The target is a DUF3081 domain-containing protein from Gammaproteobacteria.

Target sequence: MSLSQHLFVFNHVLSKGKKHDDKYHLDGLTAWHDIDGYTCYLGYRDLVMTLMFHGRFSYEYQDRIVYNDFNSLVMGIFRRLSSNSIVG

Starting nanobody binder, numbered sequentially along its chain: EVQLAESGGGLVEPGGSLRLSCAASGRPISEYSMGWGRQAPGKQRELVATILRNGDTFYVDSVKGRFTISRDNAKNTVYLQMNSLKPEDTAVYYCNAKNLRPDEPYYSSWGQGTQVTVSS

Folding the sequences together gives this model.
């Protein structure tokens, strides 16, 4: 799954999520960014994905099951939104 | 709350090297994503380098290949090795610690800064 697909889902959570504690929450995902707007983060349970400009990213997690669930969730959201975007 | 104190700045000629240190206290740096930012006169602060808790590193393009961030969790210290310094690297350099846990409020802490001046 590409960085651009993750950024698409990140922006969706920011725009449609409920704000709580300076983070946005939607569908079990949490989205937030650095105070200076340079680095973006996606959270799922204890997993954090750090998204940097210039195509760099990293995952921090302890359980591979959480990582697999995160990827499935993000891909599912991306496919749903991309299908709607094509139709609209 | 983590407290950060930078050191190692100074005056250096173009092409020279400096090693910055960031001593942390109050909390272990192993709990944080650590980084270095810099602010030149009349400019906004920019991120320079980041090292995540898992050890992955990120650099802005202007310093990639010249700067190296590292951490020593046992000494509670973060370093920035700066090689091949250029006049455009002149800035106050700040150490940074970020709480990235998704279930907690986001916050970051900055040190007081250390001046780096690159001039002939």
């Amino acid at each position: 799954m590409s960085l651009s697909q993750h950024l698409f889902v990140f922006n969706h959570v920011l725009s449609k999520g409920k704000k709580h504690d300076d983070k946005y929450h939607l569908d079990g995902l949490t989205a937030w960014h650095d105070i200076d707007g340079y680095t973006c983060y996606l959270g799922y349970r204890d997993l954090v994905m750090t998204l940097m400009f210039h195509g760099r990213f990293s995952y921090e997690y302890q359980d591979r099951i959480v990582y697999n669930d995160f990827n499935s969730l993000v891909m599912g959201i991306f496919r749903r939104l991309s299908s709607n975007s094509i139709v609209g | 709350e983590v407290q950060l104190a930078e050191s190692g700045g100074g005056l250096v000629e173009p092409g020279g090297s400096l090693r910055l240190s960031c001593a942390a206290s109050g909390r272990p740096i192993s709990e944080y994503s650590m980084g270095w930012g810099r602010q030149a006169p009349g400019k906004q602060r920019e991120l320079v380098a980041t090292i995540l808790r898992n050890g992955d590193t990120f650099y802005v393009d202007s310093v990639k290949g010249r700067f190296t961030i590292s951490r020593d969790n046992a000494k509670n210290t973060v370093y920035l090795q700066m090689n091949s310094l250029k006049p455009e690297d002149t800035a106050v350099y700040y150490c940074n610690a970020k709480n990235l846990r998704p279930d907690e409020p986001y916050y970051s802490s900055w040190g007081q800064g250390t001046q780096v001046t690159v001039s002939s």

All structures here are computed, so every effect on binding is a prediction rather than a measurement.

## Round 1

Problem: What happens when the binder takes Asn54Ser in its CDR2 loop and Leu100Phe in CDR3?

Solution: Predicted affinity falls sharply, so the starting design remains the baseline. There, Asn54 hydrogen-bonds to target Ser58, Tyr59 and Glu60, while Leu100 rests against target Tyr41. Serine may be too short or phenylalanine too bulky, but the variant cannot be placed reliably.

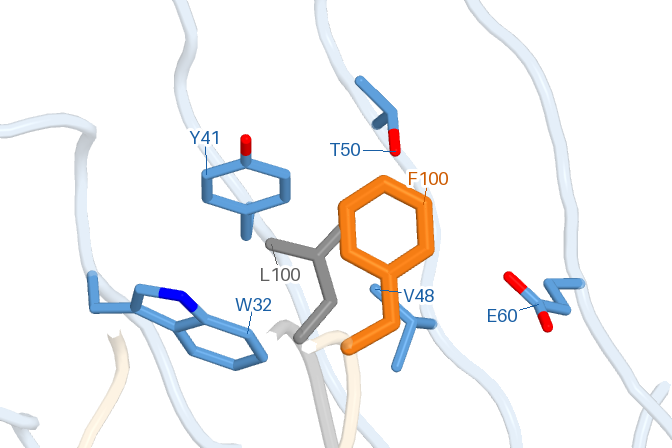
Leu100Phe, with the old side chain gray, the new one orange, and target residues including Tyr41 and Val48 blue. Each close-up shows one of several predicted models, with close polar atoms joined by dashes; the text goes by what most predictions agree on, which may be fewer bonds.

## Round 2

Problem: How does the binder fare with Phe58Trp in CDR2 and Leu100Arg?

Solution: It is far less likely to bind, by the model, and its position is uncertain. Baseline Phe58 lies against target Met52 and Arg56. A larger ring there, or a charge replacing Leu100, could disrupt packing.

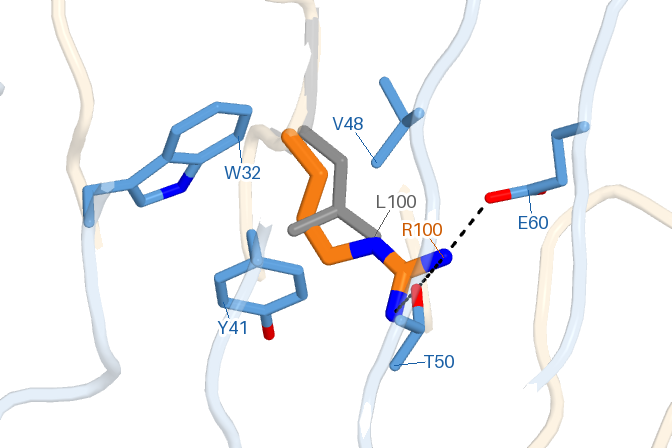
Leu100Arg with target Trp32, Tyr41 and Val48.

## Round 3

Problem: What does Leu52Val, in CDR2, do alone?

Solution: The modelled interface deteriorates severely. Leu52 touches Thr50 and Glu60 on the target's strands. The shorter, beta-branched valine may not reach them, though its contacts are unresolved.

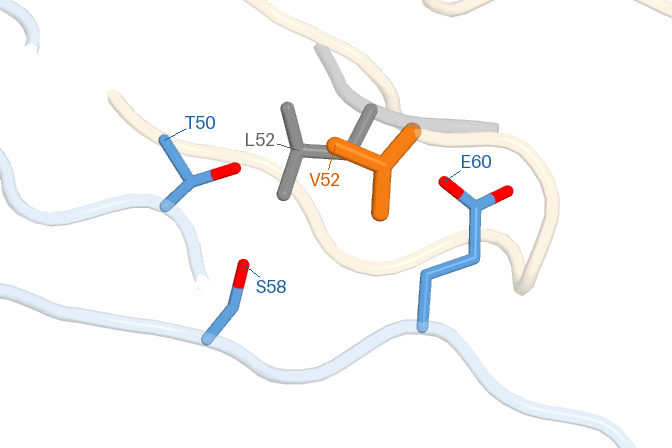
Leu52Val with target Thr50, Ser58 and Glu60.

## Round 4

Problem: What follows from pairing Arg101Tyr and Tyr106Arg in CDR3?

Solution: A much weaker binder is expected, with no dependable placement. The baseline's Arg101 backbone bonds to target Lys23, and Tyr106 contacts target Trp32 and Asp34. Arginine at 106 might sit poorly near that lysine, but either substitution could be responsible.

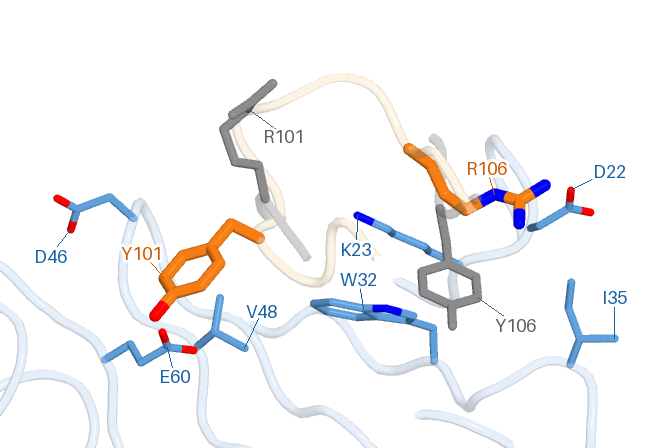
Tyr106Arg and Arg101Tyr, overlaid on the earlier design's pose, with target Asp22, Lys23 and Trp32.

## Round 5

Problem: How do Arg53Ile in CDR2 and Leu100Ile affect the binder?

Solution: Predicted affinity falls. Arg53 forms a salt bridge with target Glu60, which isoleucine cannot make. The new arrangement is unclear, and altered branching at binder position 100 may also matter.

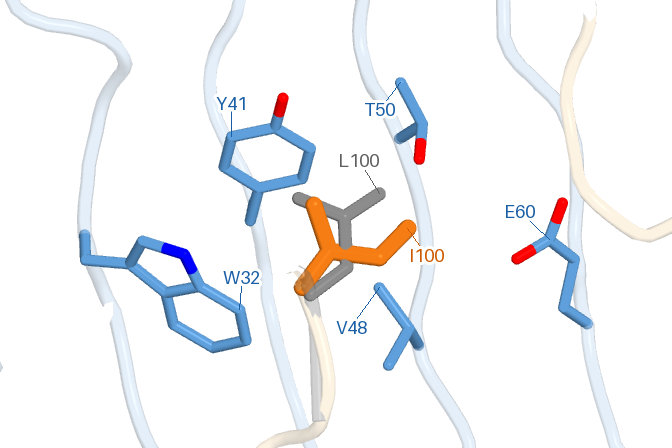
Leu100Ile with target Tyr41, Val48 and Thr50.

## Round 6

Problem: What comes of Leu52Lys together with Asp103Asn in CDR3?

Solution: By the model, binding becomes less likely. Lysine puts a charge where Leu52 meets target Thr50 and Glu60, whereas Asp103 only grazes target Lys23. That makes position 52 the likelier cause, though no trustworthy structure confirms it.

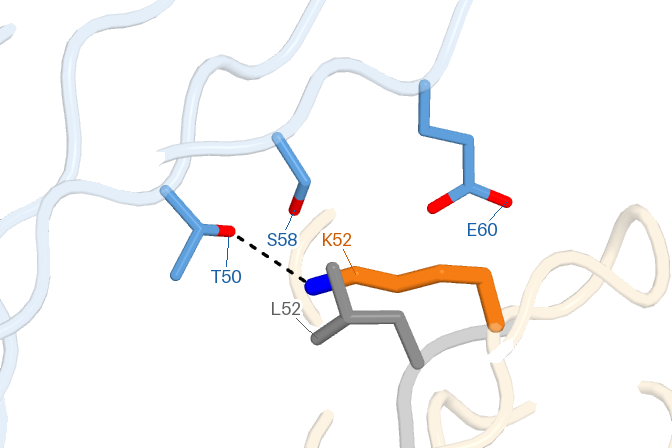
Leu52Lys with target Thr50, Ser58 and Glu60.

## Round 7

Problem: Does Lys98Arg in CDR3 make a difference?

Solution: The variant is expected to be a weaker binder. Lys98 forms a salt bridge with Asp34 in a target loop. Arginine keeps the charge, so its broader tip may be the difficulty, but its contacts are uncertain.

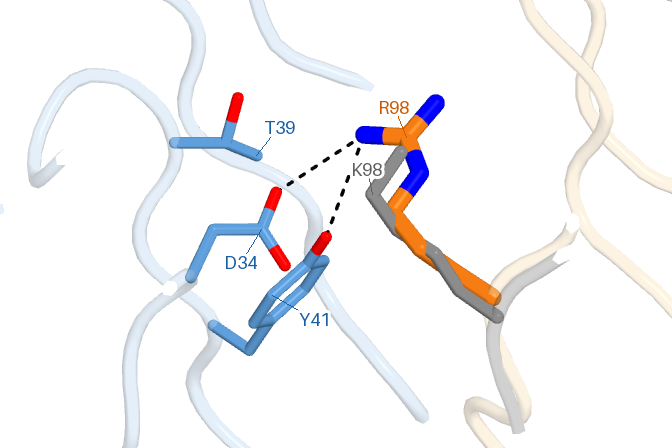
Lys98Arg with target Asp34, Thr39 and Tyr41.

## Round 8

Problem: What is the effect of Arg53Asn alone?

Solution: Predicted affinity falls steeply, and the binder finds no convincing position. Short, neutral asparagine cannot reproduce arginine's salt bridge to target Glu60, suggesting that charge, reach or both matter.

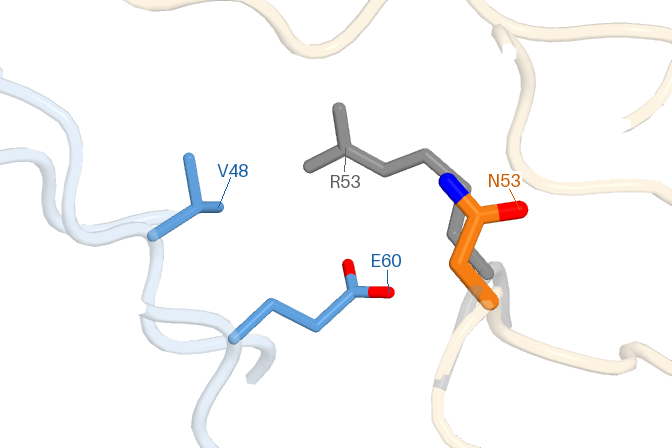
Arg53Asn with target Val48 and Glu60.

## Round 9

Problem: What does Tyr106Ile do on its own?

Solution: The modelled interface improves, and this becomes the baseline. Tyrosine's hydrogen bond to target Asp34 goes, but isoleucine keeps contact with target Trp32 and adds Asp22 and Lys23. A compact hydrophobic group seems to fit this patch better. Elsewhere, binder Phe58 gains contact with target Thr50, while binder Pro102 leaves target Val48.

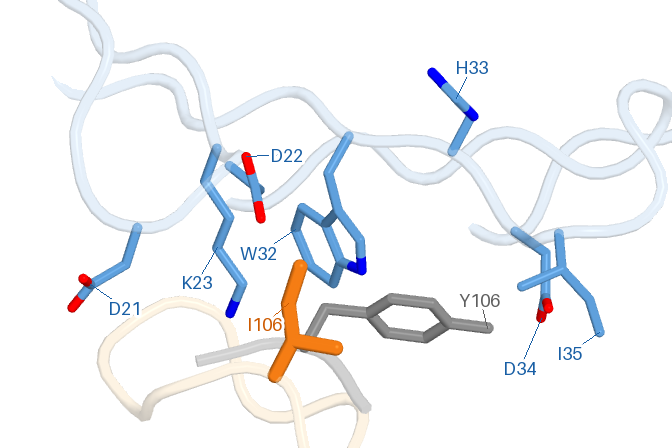
Tyr106Ile with target Asp22, Lys23, Trp32 and Asp34.

## Round 10

Problem: How does the new baseline respond to Leu52Asn and Ile106Tyr?

Solution: It becomes far less likely to bind, by the model. Tyr106 regains its bond to target Asp34 but gives up Asp22 and Lys23. Asn52 still touches target Glu60, yet binder Arg53 and Asn54 lose hydrogen bonds to target Glu60 and Ser58. New contacts, including a salt bridge from binder Asp61 to target Arg56, apparently cannot compensate.

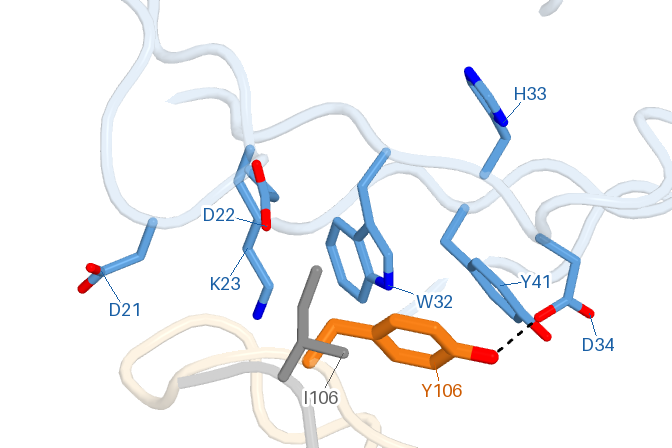
Ile106Tyr with target Asp22, Lys23, Trp32 and Asp34.

## Round 11

Problem: What if Leu52Glu is the only substitution?

Solution: Predicted affinity falls heavily. Leu52 lies against target Glu60, so glutamate would probably bring two negative charges together, although the variant's geometry is unresolved.

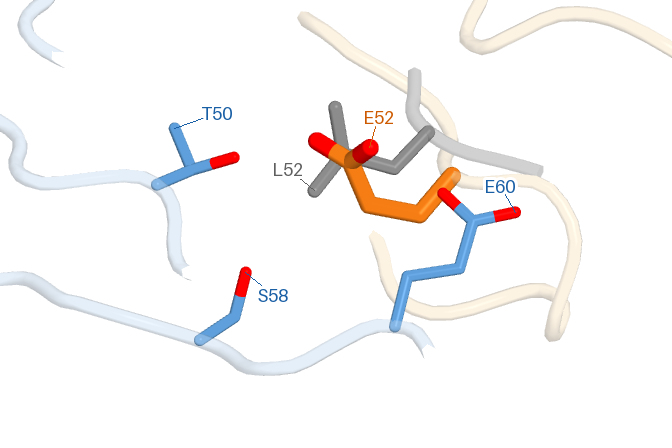
Leu52Glu with target Thr50, Ser58 and Glu60.

## Round 12

Problem: Where do Arg53Lys and Leu100Ala lead?

Solution: The modelled interface deteriorates. Lys53 keeps its backbone bond and packing with target Glu60 but lacks the salt bridge, despite its charge. Ala100 retains target Tyr41 and loses the baseline's contact with Val48. Either loss may outweigh a new salt bridge from binder Lys98 to target Asp36.

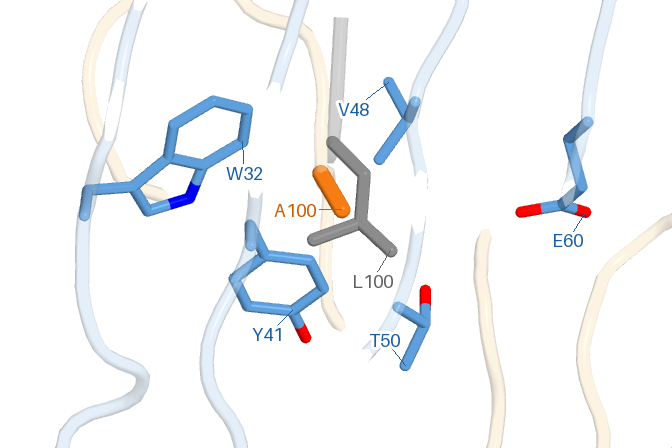
Leu100Ala with target Tyr41, Val48 and Thr50.

## Round 13

Problem: What do Leu52Gly and Tyr59Arg, both in CDR2, do together?

Solution: The result is expected to be a far weaker binder, and its placement is doubtful. Glycine removes the side chain that meets target Glu60. Binder Tyr59 bonds through its backbone to target Arg56, so arginine there might add repulsion.

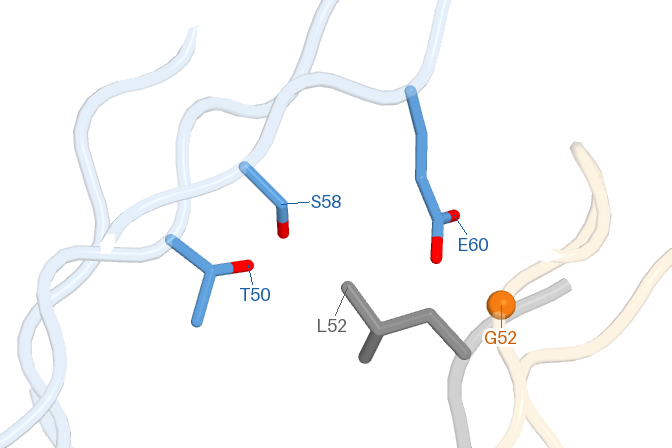
Leu52Gly with target Thr50, Ser58 and Glu60.

## Round 14

Problem: How does the binder fare with Tyr59Trp and Leu100Thr?

Solution: Predicted affinity rises, and both substitutions join the baseline. Their own contacts do not explain why: Trp59 loses the backbone bond and only brushes target Phe53 and Arg56, while Thr100 keeps target Tyr41 but not Val48.

The gain may lie elsewhere. Binder Lys98 adds a salt bridge to target Asp36, binder Leu52 regains target Thr50, and binder Lys64 no longer sits near the like-charged target Arg56. Framework Leu47 also shifts from target Asp36 to Tyr38.

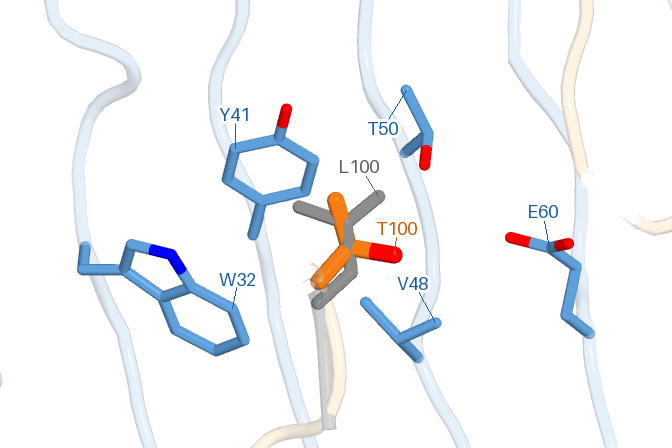
Leu100Thr with target Trp32, Tyr41 and Val48.

## Round 15

Problem: What does Arg53Ser do to this baseline?

Solution: The modelled interface deteriorates greatly. Serine hydrogen-bonds to target Glu60 but loses arginine's packing and salt bridge, and binder Asn54 loses its backbone bond to the same residue. A neutral hydrogen bond seems a poor replacement for the ion pair.

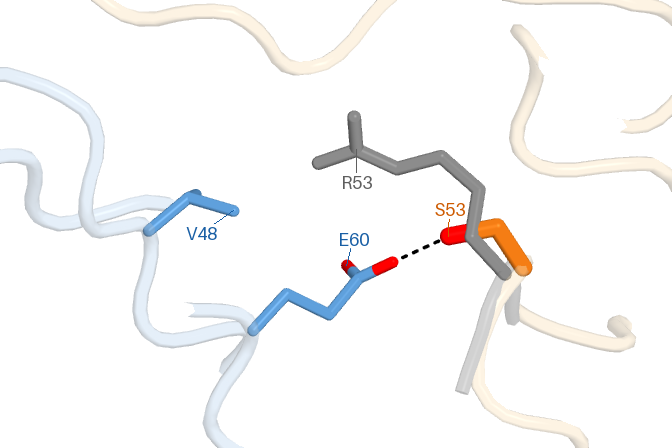
Arg53Ser with target Val48 and Glu60.

## Round 16

Problem: What follows from Trp59Gln?

Solution: Predicted affinity is essentially unchanged, and the baseline keeps Trp59. Both residues merely skim target Phe53 and Arg56, so the ring appears dispensable. Binder Lys64 approaches target Arg56 again at no evident cost, which argues against their separation explaining the earlier gain.

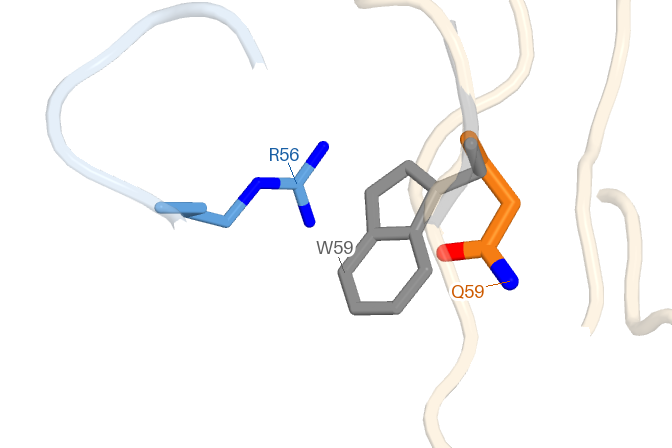
Trp59Gln with target Arg56.

## Round 17

Problem: How does Pro102Met in CDR3 play out?

Solution: By the model, binding is much less likely. Methionine keeps the backbone bond to target Lys23 and contact with Trp32 and Gly43, trading target Val48 for Thr30. That swap hardly explains so large a drop; proline's rigid ring may help shape the loop.

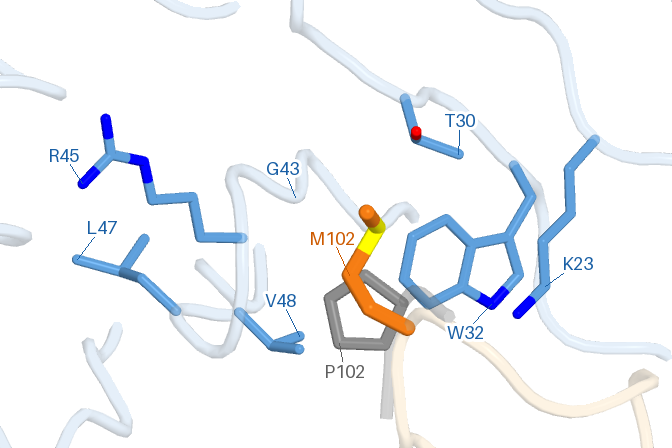
Pro102Met with target Lys23, Thr30, Trp32, Gly43 and Val48.

## Round 18

Problem: What happens when Leu52Tyr accompanies Arg53Lys?

Solution: A much weaker binder is expected, with no reliable orientation. Tyrosine may crowd leucine's place beside target Thr50 and Glu60, and lysine may again miss the salt bridge.

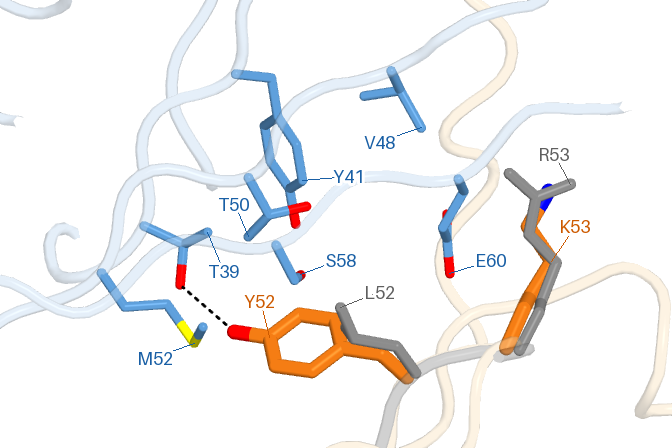
Leu52Tyr and Arg53Lys with target Val48, Thr50, Ser58 and Glu60.

## What the predictions favor

The best design, from round 14, carries Tyr59Trp, Leu100Thr and Tyr106Ile. It is predicted to be a far better binder than the start, with moderate confidence in its interface.

Final sequence: EVQLAESGGGLVEPGGSLRLSCAASGRPISEYSMGWGRQAPGKQRELVATILRNGDTFWVDSVKGRFTISRDNAKNTVYLQMNSLKPEDTAVYYCNAKNTRPDEPIYSSWGQGTQVTVSS

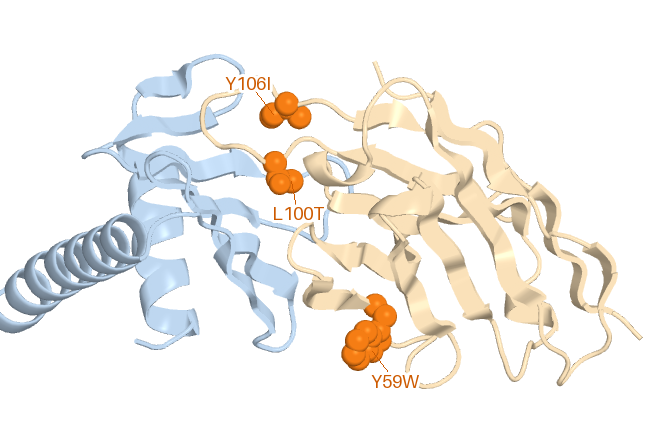
The final complex, with the target pale blue, the binder pale orange and the side chains that differ from the start as orange spheres.

In CDR2, the predictions favor a close fit to the target's strands: Leu52 against target Thr50 and Glu60, and Arg53 pairing with that glutamate. Polar Asn54 and Asp56 hydrogen-bond to target Ser58, while aromatic Phe58 covers target Met52 and Arg56 through Ser58.

In CDR3, they favor Lys98 bridging target Asp34 and Asp36, with rigid Pro102 and compact, hydrophobic Ile106 against target Trp32. The binder backbone at 101, 102 and 104 holds target Lys23. Thr100 fits beside target Tyr41, though its own contribution is never isolated.

The predictions argue against smaller, bulkier or polar replacements for binder Leu52, losing the salt bridge at 53, arginine at 98 and methionine at 102. Peripheral binder position 59 is more forgiving, accepting tryptophan or glutamine about equally.